# Designing a nanobody against a BrnT family toxin

The target is a BrnT family toxin from an Acidobacteriota bacterium, possibly one domain of a longer protein.

Target sequence: MFRWDESKREKVIAEHGVDFAGIEDVFDDPFGVYYDDFNHSGEEMRYAVIGKTARYGLVILIFSAQGEEIRFITARRAEKWMVKKYERQRKRY

The site combines a helix and loop spanning Phe27 to Gly32, strands carrying Tyr34, Asp36 and Tyr47, and the tail around Tyr93. The binder is a 120-residue nanobody that meets this surface with its three CDR loops and part of its framework.

Starting binder: QVQLVETGGGLVQAGGSLRLSCAASGNIRLILWMGWFRQAPGKQRELVAAISISGHTHYADSVKGRFTISRDNTKGSVYLQMNSLKPEDTAVYYCAAFAITRDGSVGLYWGRGTQVTVSS

Backbone model:
Amino acid sequence: MFRWDESKREKVIAEHGVDFAGIEDVFDDPFGVYYDDFNHSGEEMRYAVIGKTARYGLVILIFSAQGEEIRFITARRAEKWMVKKYERQRKRY
Amino acid sequence: QVQLVETGGGLVQAGGSLRLSCAASGNIRLILWMGWFRQAPGKQRELVAAISISGHTHYADSVKGRFTISRDNTKGSVYLQMNSLKPEDTAVYYCAAFAITRDGSVGLYWGRGTQVTVSS
Repeated sequence: MFRWDESKREKVIAEHGVDFAGIEDVFDDPFGVYYDDFNHSGEEMRYAVIGKTARYGLVILIFSAQGEEIRFITARRAEKWMVKKYERQRKRY
Repeated sequence: QVQLVETGGGLVQAGGSLRLSCAASGNIRLILWMGWFRQAPGKQRELVAAISISGHTHYADSVKGRFTISRDNTKGSVYLQMNSLKPEDTAVYYCAAFAITRDGSVGLYWGRGTQVTVSS
């Protein structure tokens, strides 16, 4: 279901301080904010989710989906504008 | 596109039980989560329960211990078992799915709603 390249995982830890293995719960946030169409088009669409994680608080995760497989591409803690978008969506429910 | 069809609503006495069902169909590649929202007259629509692609559940505080959400991934269906119903649970209940479509769009889709009425 969730997959990533281990060398990419290590790179993201080094560059962003976020571990892919510690953010799978971003998909458990029903208030997550999603974006599509990052136009790495052709065979593989990319998506972003801004959502809460237990380990890091609010993060952004870039991922792709094929069938029921979700592949993590990169992740980092949410920036101020991302937090605003999340809070705006949260208030609707 | 994506259709969500709710069943199982109705009239029940306080303390009773109902089971809601929702089936998702259409142009779906992947369901990221499904859930139930409710809206009483004059109130804001609120999340009742959700179940994620990983099977993790979330409940509003007002329903914890009384309601149980479950899903059947093979059918794209979600269920809400509602026990110990109270008059304040009276609302239109909407099924919702957050999904990636086969054309690559991601979005929140809603059913038409089913009425639940709990009499005292």

Residues are numbered sequentially along each chain, without an antibody numbering scheme. All structures and binding effects here are predicted by computation, and none has been measured. Each variant is built on the best design so far, the incumbent, and compared with it. Mutations are always in the binder.

## S54T and S105T

If S54T in CDR2 and S105T in CDR3 were made together, binding is predicted to be severely compromised. Both serines only graze the target. Thr54 packs against the target's Phe2 and hydrogen-bonds to its Asp28, while Thr105 still just brushes its Asp36. These contacts do not explain the loss, and neither mutation can be blamed alone.

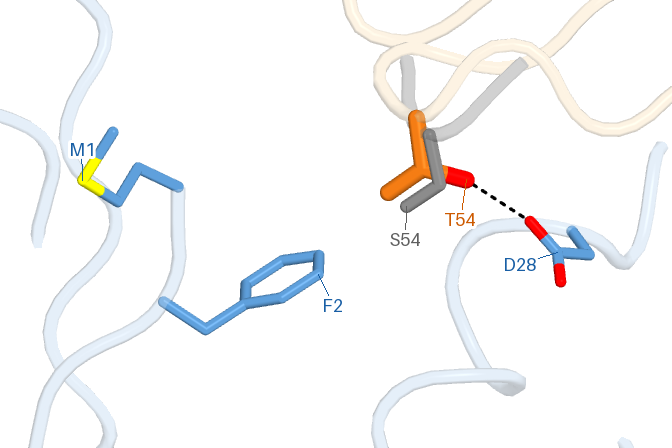
S54T near the target's Met1, Phe2 and Asp28, with the old side chain gray, the new one orange and target residues blue. In every panel, a dashed line is a polar contact in that particular model; some don't hold up in repeat predictions, and the text doesn't count them.

## S52T

As I read the prediction, S52T in CDR2 is a large loss for binding. Ser52 packs against the target's Asp28 and hydrogen-bonds to it, but with threonine the complex cannot be modelled reliably. Threonine retains the hydroxyl, so its extra methyl group may crowd a tight position.

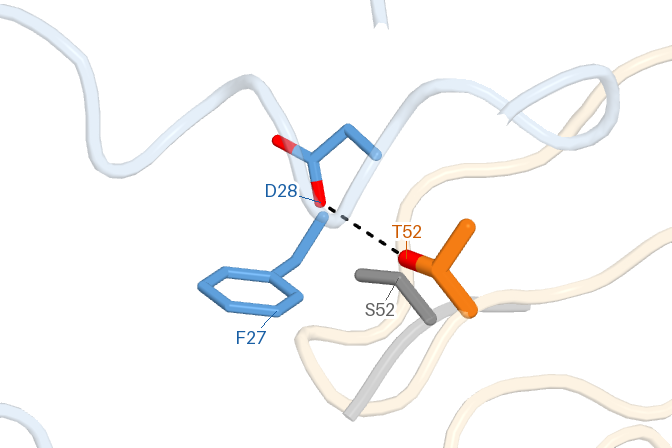
S52T beside the target's Phe27 and Asp28.

## H56R and G104E

Following H56R in CDR2 and G104E in CDR3, the complex is predicted to be less stable. Arg56 replaces the histidine's hydrogen bond to the target's Asp28 with a salt bridge. Glu104 keeps the glycine's backbone hydrogen bond to the target's Tyr47 and adds packing on its Met45. The binder's Arg29 also gains a bond to the target's Ala65 backbone. These apparent gains leave the decline unexplained.

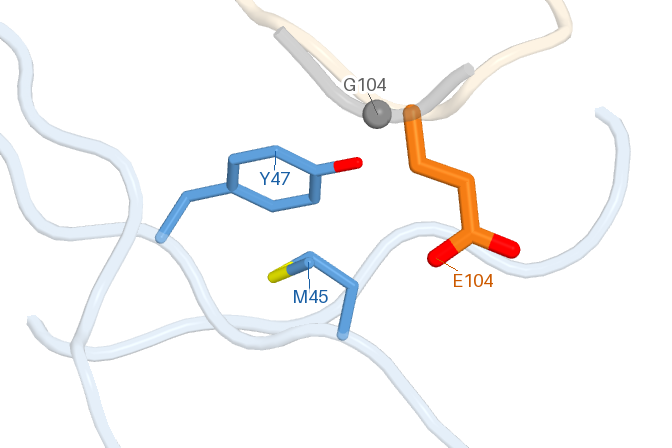
G104E with the target's Met45 and Tyr47.

## V106T

Grafting V106T onto the incumbent's CDR3 improves its predicted grip. Val106 packs on the target's Tyr34, Asp36 and Tyr47 and makes a backbone hydrogen bond to Asp36. Threonine gives up Tyr34 but adds a side-chain hydrogen bond to Asp36, and the binder's Ala50 now meets the target's Pro30. A hydroxyl plausibly suits the neighboring carboxylate better than a methyl does. V106T is carried forward.

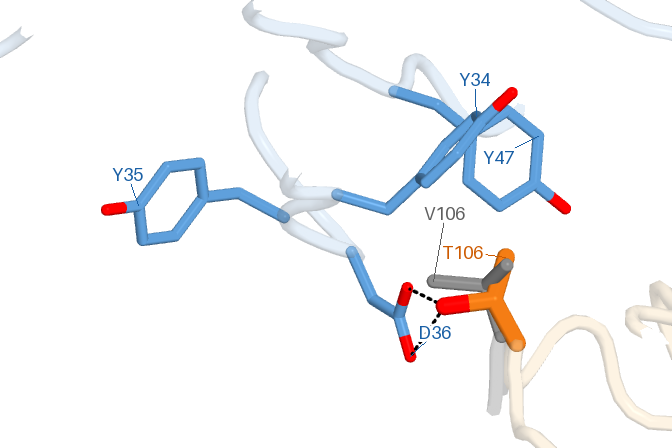
V106T among the target's Tyr34, Tyr35, Asp36 and Tyr47.

## I100G and L108W

Computed binding strength for the CDR3 pair I100G and L108W seems far lower than for the incumbent. Ile100 packs on the target's Tyr47, whereas Leu108 scarcely reaches its Tyr93. The variant has no dependable bound arrangement. Glycine removes a packing side chain and tryptophan adds bulk, and either could upset the loop.

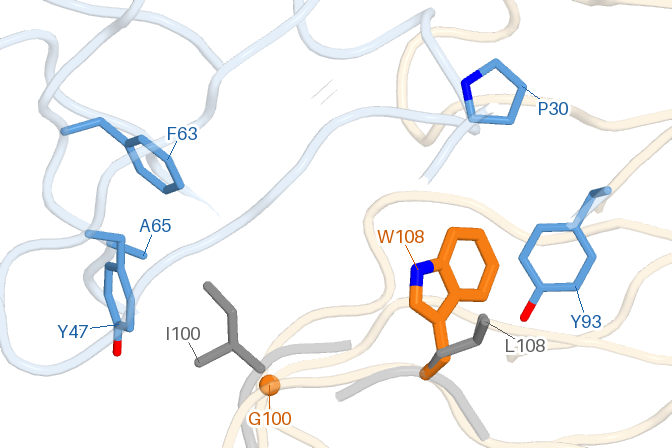
I100G and L108W laid onto the earlier design's pose, with the target's Pro30, Tyr47, Phe63, Ala65 and Tyr93.

## H58Y

If H58Y were made in CDR2, predicted binding would suffer badly. His58 rests on the target's Pro30. Tyrosine touches both Pro30 and Phe31, and the binder's Ser54 gains a hydrogen bond to the target's Asp28. Nothing in these contacts accounts for the drop, a reminder that touching more residues need not mean fitting better.

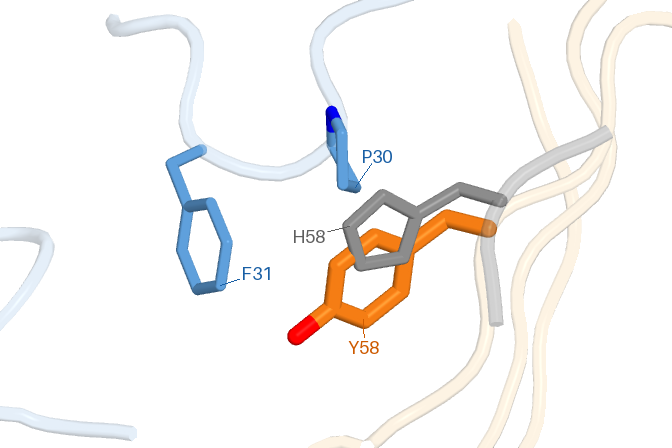
H58Y next to the target's Pro30 and Phe31.

## L30P

In the model, L30P in CDR1 is a heavy loss for binding. Leu30 packs against the target's Glu68 and Ile70, and the proline variant finds no convincing placement. Proline has a shorter reach and restricts the backbone, so it may both remove packing and distort the loop.

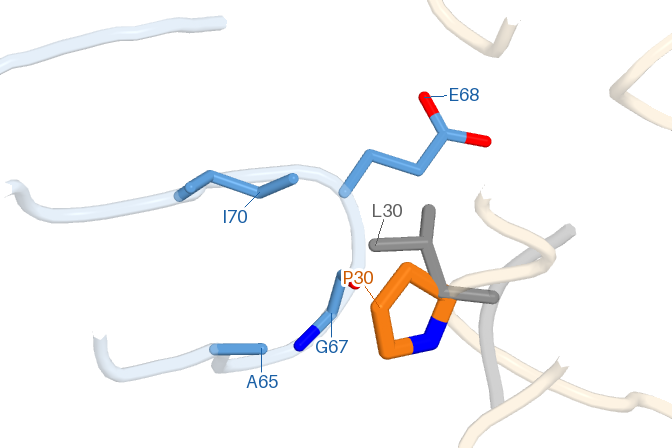
L30P near the target's Ala65, Gly67, Glu68 and Ile70.

## L108T

Following L108T in CDR3, the predicted complex is much less stable. Leu108 makes only glancing contact with the target's Tyr93, yet threonine leaves the binding geometry uncertain. So small a contact hardly explains this, and the leucine may instead support the binder's own loop.

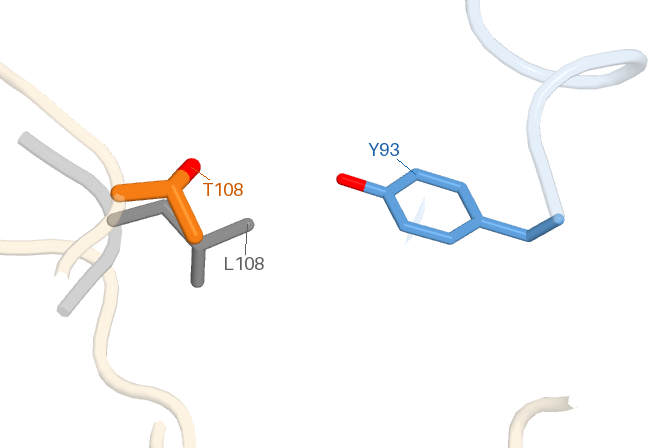
L108T beside the target's Tyr93.

## H56Y and G104D

Grafting H56Y in CDR2 and G104D in CDR3 onto the incumbent tightens its modelled grip. Tyr56 packs on the target's Asp28, as His56 does in the incumbent. Asp104 preserves the backbone bond to the target's Tyr47 and adds packing on its Met45. Elsewhere, the binder's Arg29 packs on the target's Ala65 and bonds to its backbone, and the binder's Ser54 bonds to Asp28.

Glu104 makes the same contacts in the earlier, unfavorable pair, so reaching Met45 is not enough to explain the gain. Neither mutation is tested alone, and both are carried forward.

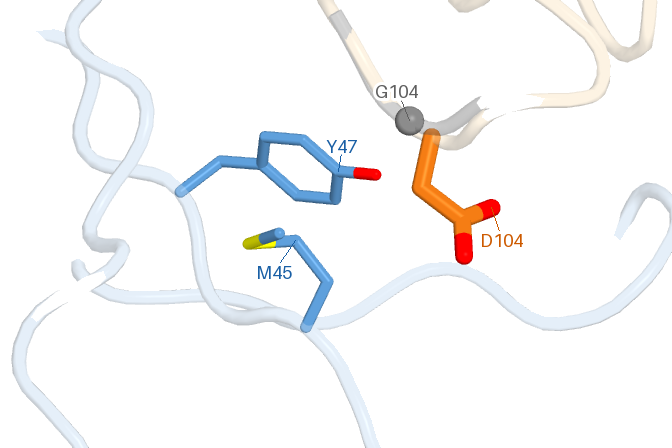
G104D with the target's Met45 and Tyr47.

## T106V

Predicted binding strength for the T106V reversion seems lower than for the incumbent. Valine recovers packing on the target's Tyr34 but forfeits the side-chain hydrogen bond to its Asp36. The two residues have nearly the same shape, which supports the inference that the hydroxyl is useful at this size. Thr106 stays.

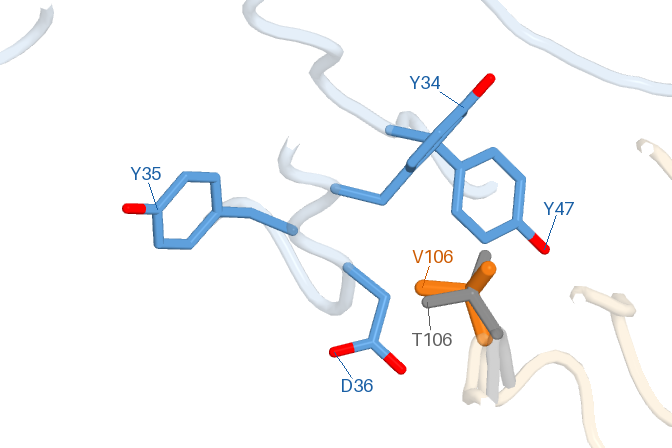
T106V among the target's Tyr34, Tyr35, Asp36 and Tyr47.

## L108I

If L108I were made in CDR3, binding is expected to be sharply compromised. The leucine's faint contact with the target's Tyr93 gives way to no lasting contact at all. Isoleucine is similarly hydrophobic, so shape is the likelier issue. Like threonine, it branches next to the backbone, which this loop may tolerate poorly.

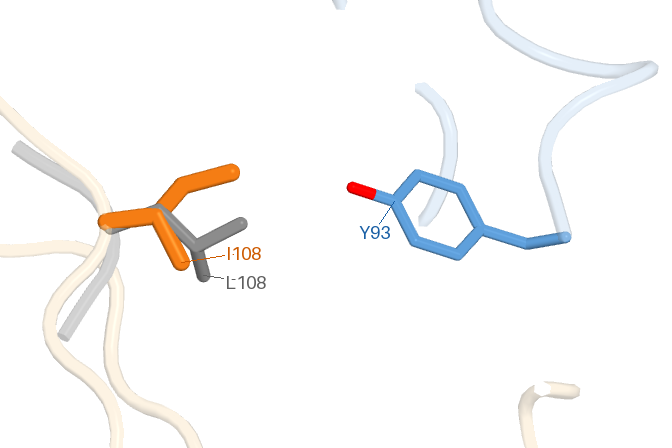
L108I beside the target's Tyr93.

## S54G

The way I see it, S54G in CDR2 is a predicted loss for binding. In the incumbent, Ser54 hydrogen-bonds to the target's Asp28, whereas glycine makes no stable contact. The missing bond is a plausible cause, perhaps together with a more flexible backbone.

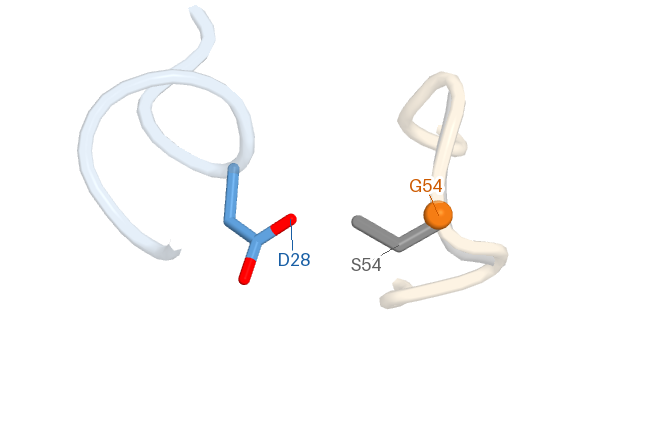
S54G near the target's Asp28.

## S54N

Following S54N, the complex is predicted to be about equally stable. Asparagine keeps the hydrogen bond to the target's Asp28, adds one to its Glu24 backbone, and packs on its Phe2 and Asp28. Preserving the Asp28 bond may be what separates this from glycine, although Thr54 also makes it in an unfavorable pair. The extra contacts bring no clear benefit, so Ser54 stays.

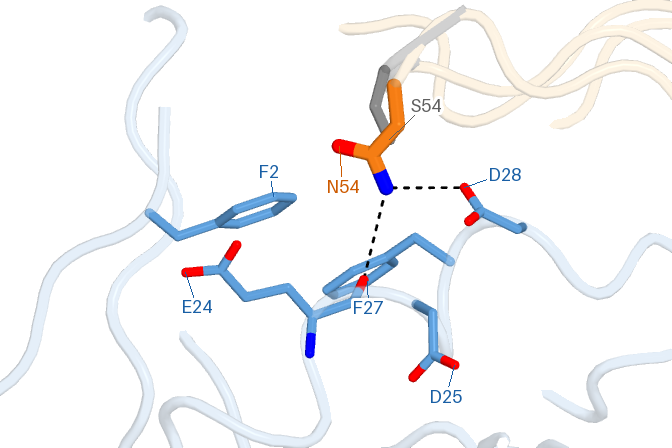
S54N with the target's Phe2, Glu24, Asp25, Phe27 and Asp28.

## F98M

Grafting F98M onto the incumbent's CDR3 strengthens its computed grip. Both side chains pack on the target's Tyr34, so the visible changes lie elsewhere. The binder's Leu32 regains packing on the target's Phe27, and the binder's Ser105 bonds to the target's Asp36, while Thr106 loses its packing on that aspartate. Flexible methionine may let its neighbors settle better than a rigid ring does. F98M is carried forward.

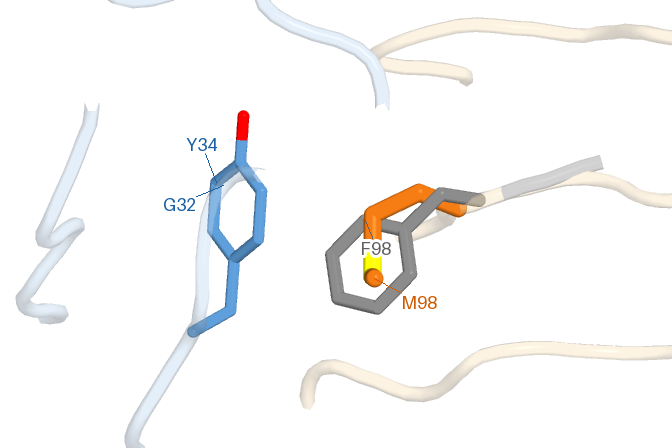
F98M beside the target's Gly32 and Tyr34.

## L30Y

Modelled binding strength for L30Y in CDR1 seems lower than for the incumbent. Tyrosine packs on the target's Ala65, Gly67 and Glu68 and hydrogen-bonds to the backbone of Gly67, Glu68 and Glu69, but gives up the leucine's contact with Ile70. The binder also loses hydrogen bonds from Arg29 to the target's Tyr47 and from Ser105 to its Asp36. The new polar contacts apparently do not repay these losses.

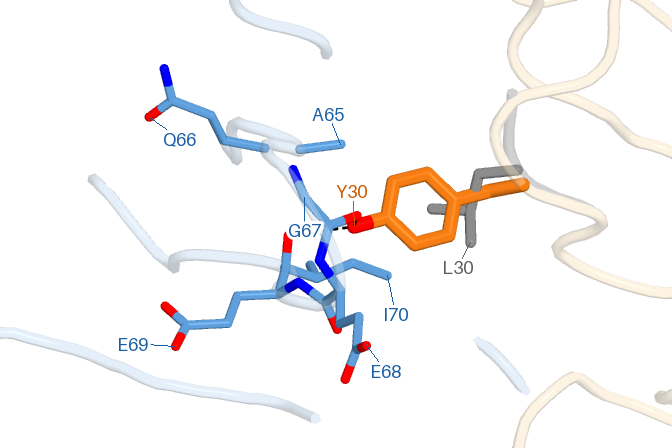
L30Y along the target's Ala65 to Ile70.

## T106M

If T106M were made in CDR3, predicted binding would be essentially untouched. Methionine keeps the backbone bond to the target's Asp36 and trades the side-chain bond for packing across its Tyr34, Tyr35, Asp36 and Tyr47.

Other contacts shift too. The binder's Arg29 loses its hydrogen bonds and packs on the target's Gly67, its Trp33 moves from Pro30 to Tyr34, and its Leu47 forms a backbone bond with Tyr93. Broader packing may make up for the hydroxyl, but with no clear gain, Thr106 stays.

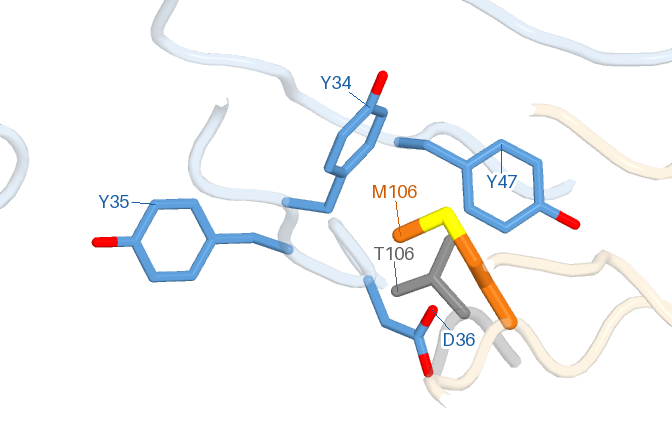
T106M among the target's Tyr34, Tyr35, Asp36 and Tyr47.

## L32Y and S52V

By my reading of the model, L32Y in CDR1 with S52V in CDR2 is a major loss for binding. Leu32 packs on the target's Phe27 and Tyr34, and Ser52 bonds to its Asp28. With both replaced, no trustworthy complex emerges. Valine lacks the hydroxyl and branches like the unfavorable Thr52, but the bulkier Tyr32 could also be responsible.

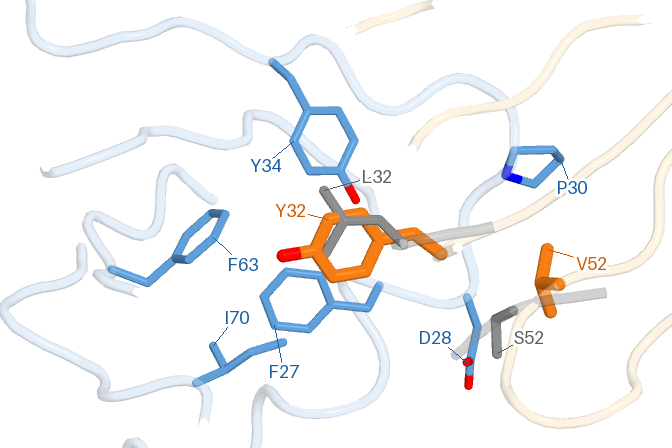
L32Y and S52V with the target's Phe27, Asp28, Pro30, Tyr34, Phe63 and Ile70.

## R29A and L32F

Following R29A and L32F in CDR1, the computed complex is far less stable. Arg29 hydrogen-bonds to the target's Tyr47 and Ala65 backbone and packs on Ala65, whereas alanine merely brushes its Gly67. Phe32 extends the leucine's packing on the target's Phe27 and Tyr34 to Phe63 and Ile70. Losing the arginine's bonds may outweigh that packing, or the ring may crowd the site, and the pair cannot distinguish these causes.

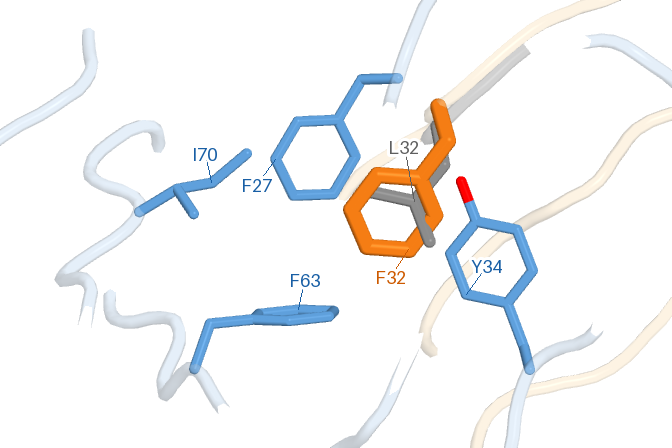
L32F among the target's Phe27, Tyr34, Phe63 and Ile70.

## The resulting design

The best design carries H56Y, F98M, G104D and V106T. It is predicted to bind far better than the starting nanobody, and its interface is modelled with confidence.

Final binder: QVQLVETGGGLVQAGGSLRLSCAASGNIRLILWMGWFRQAPGKQRELVAAISISGYTHYADSVKGRFTISRDNTKGSVYLQMNSLKPEDTAVYYCAAMAITRDDSTGLYWGRGTQVTVSS

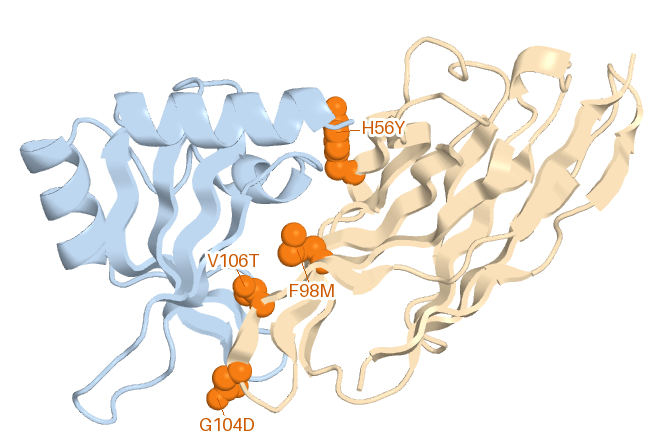
The whole final complex, with the target pale blue, the binder pale orange and side chains that differ from the start as orange spheres.

## What this target wants from a binder

Around the target's Asp28, the predictions favor a small hydrogen-bonding serine at binder position 52 and serine or asparagine at 54. Beside the target's Pro30, they prefer histidine to tyrosine at 58.

Along the target's Tyr34, Asp36 and Tyr47, they favor flexible methionine at 98 and either hydrogen-bonding threonine or broadly packing methionine at 106. Tyr56 and Asp104 are supported only as a pair.

In CDR1, Leu30 is the preferred partner for the target's Ile70. Arg29, Leu32 and Ile100 also carry contacts and seem worth keeping, though each is changed only alongside another mutation. The framework's Phe37, Gln44 and Trp110 hold the target's tail but remain untested.

The predictions argue against branching next to the backbone at 52, glycine at 54, proline or tyrosine at 30, and replacing Leu108, however little it touches the target. They also caution against choosing a mutation just because it adds contacts.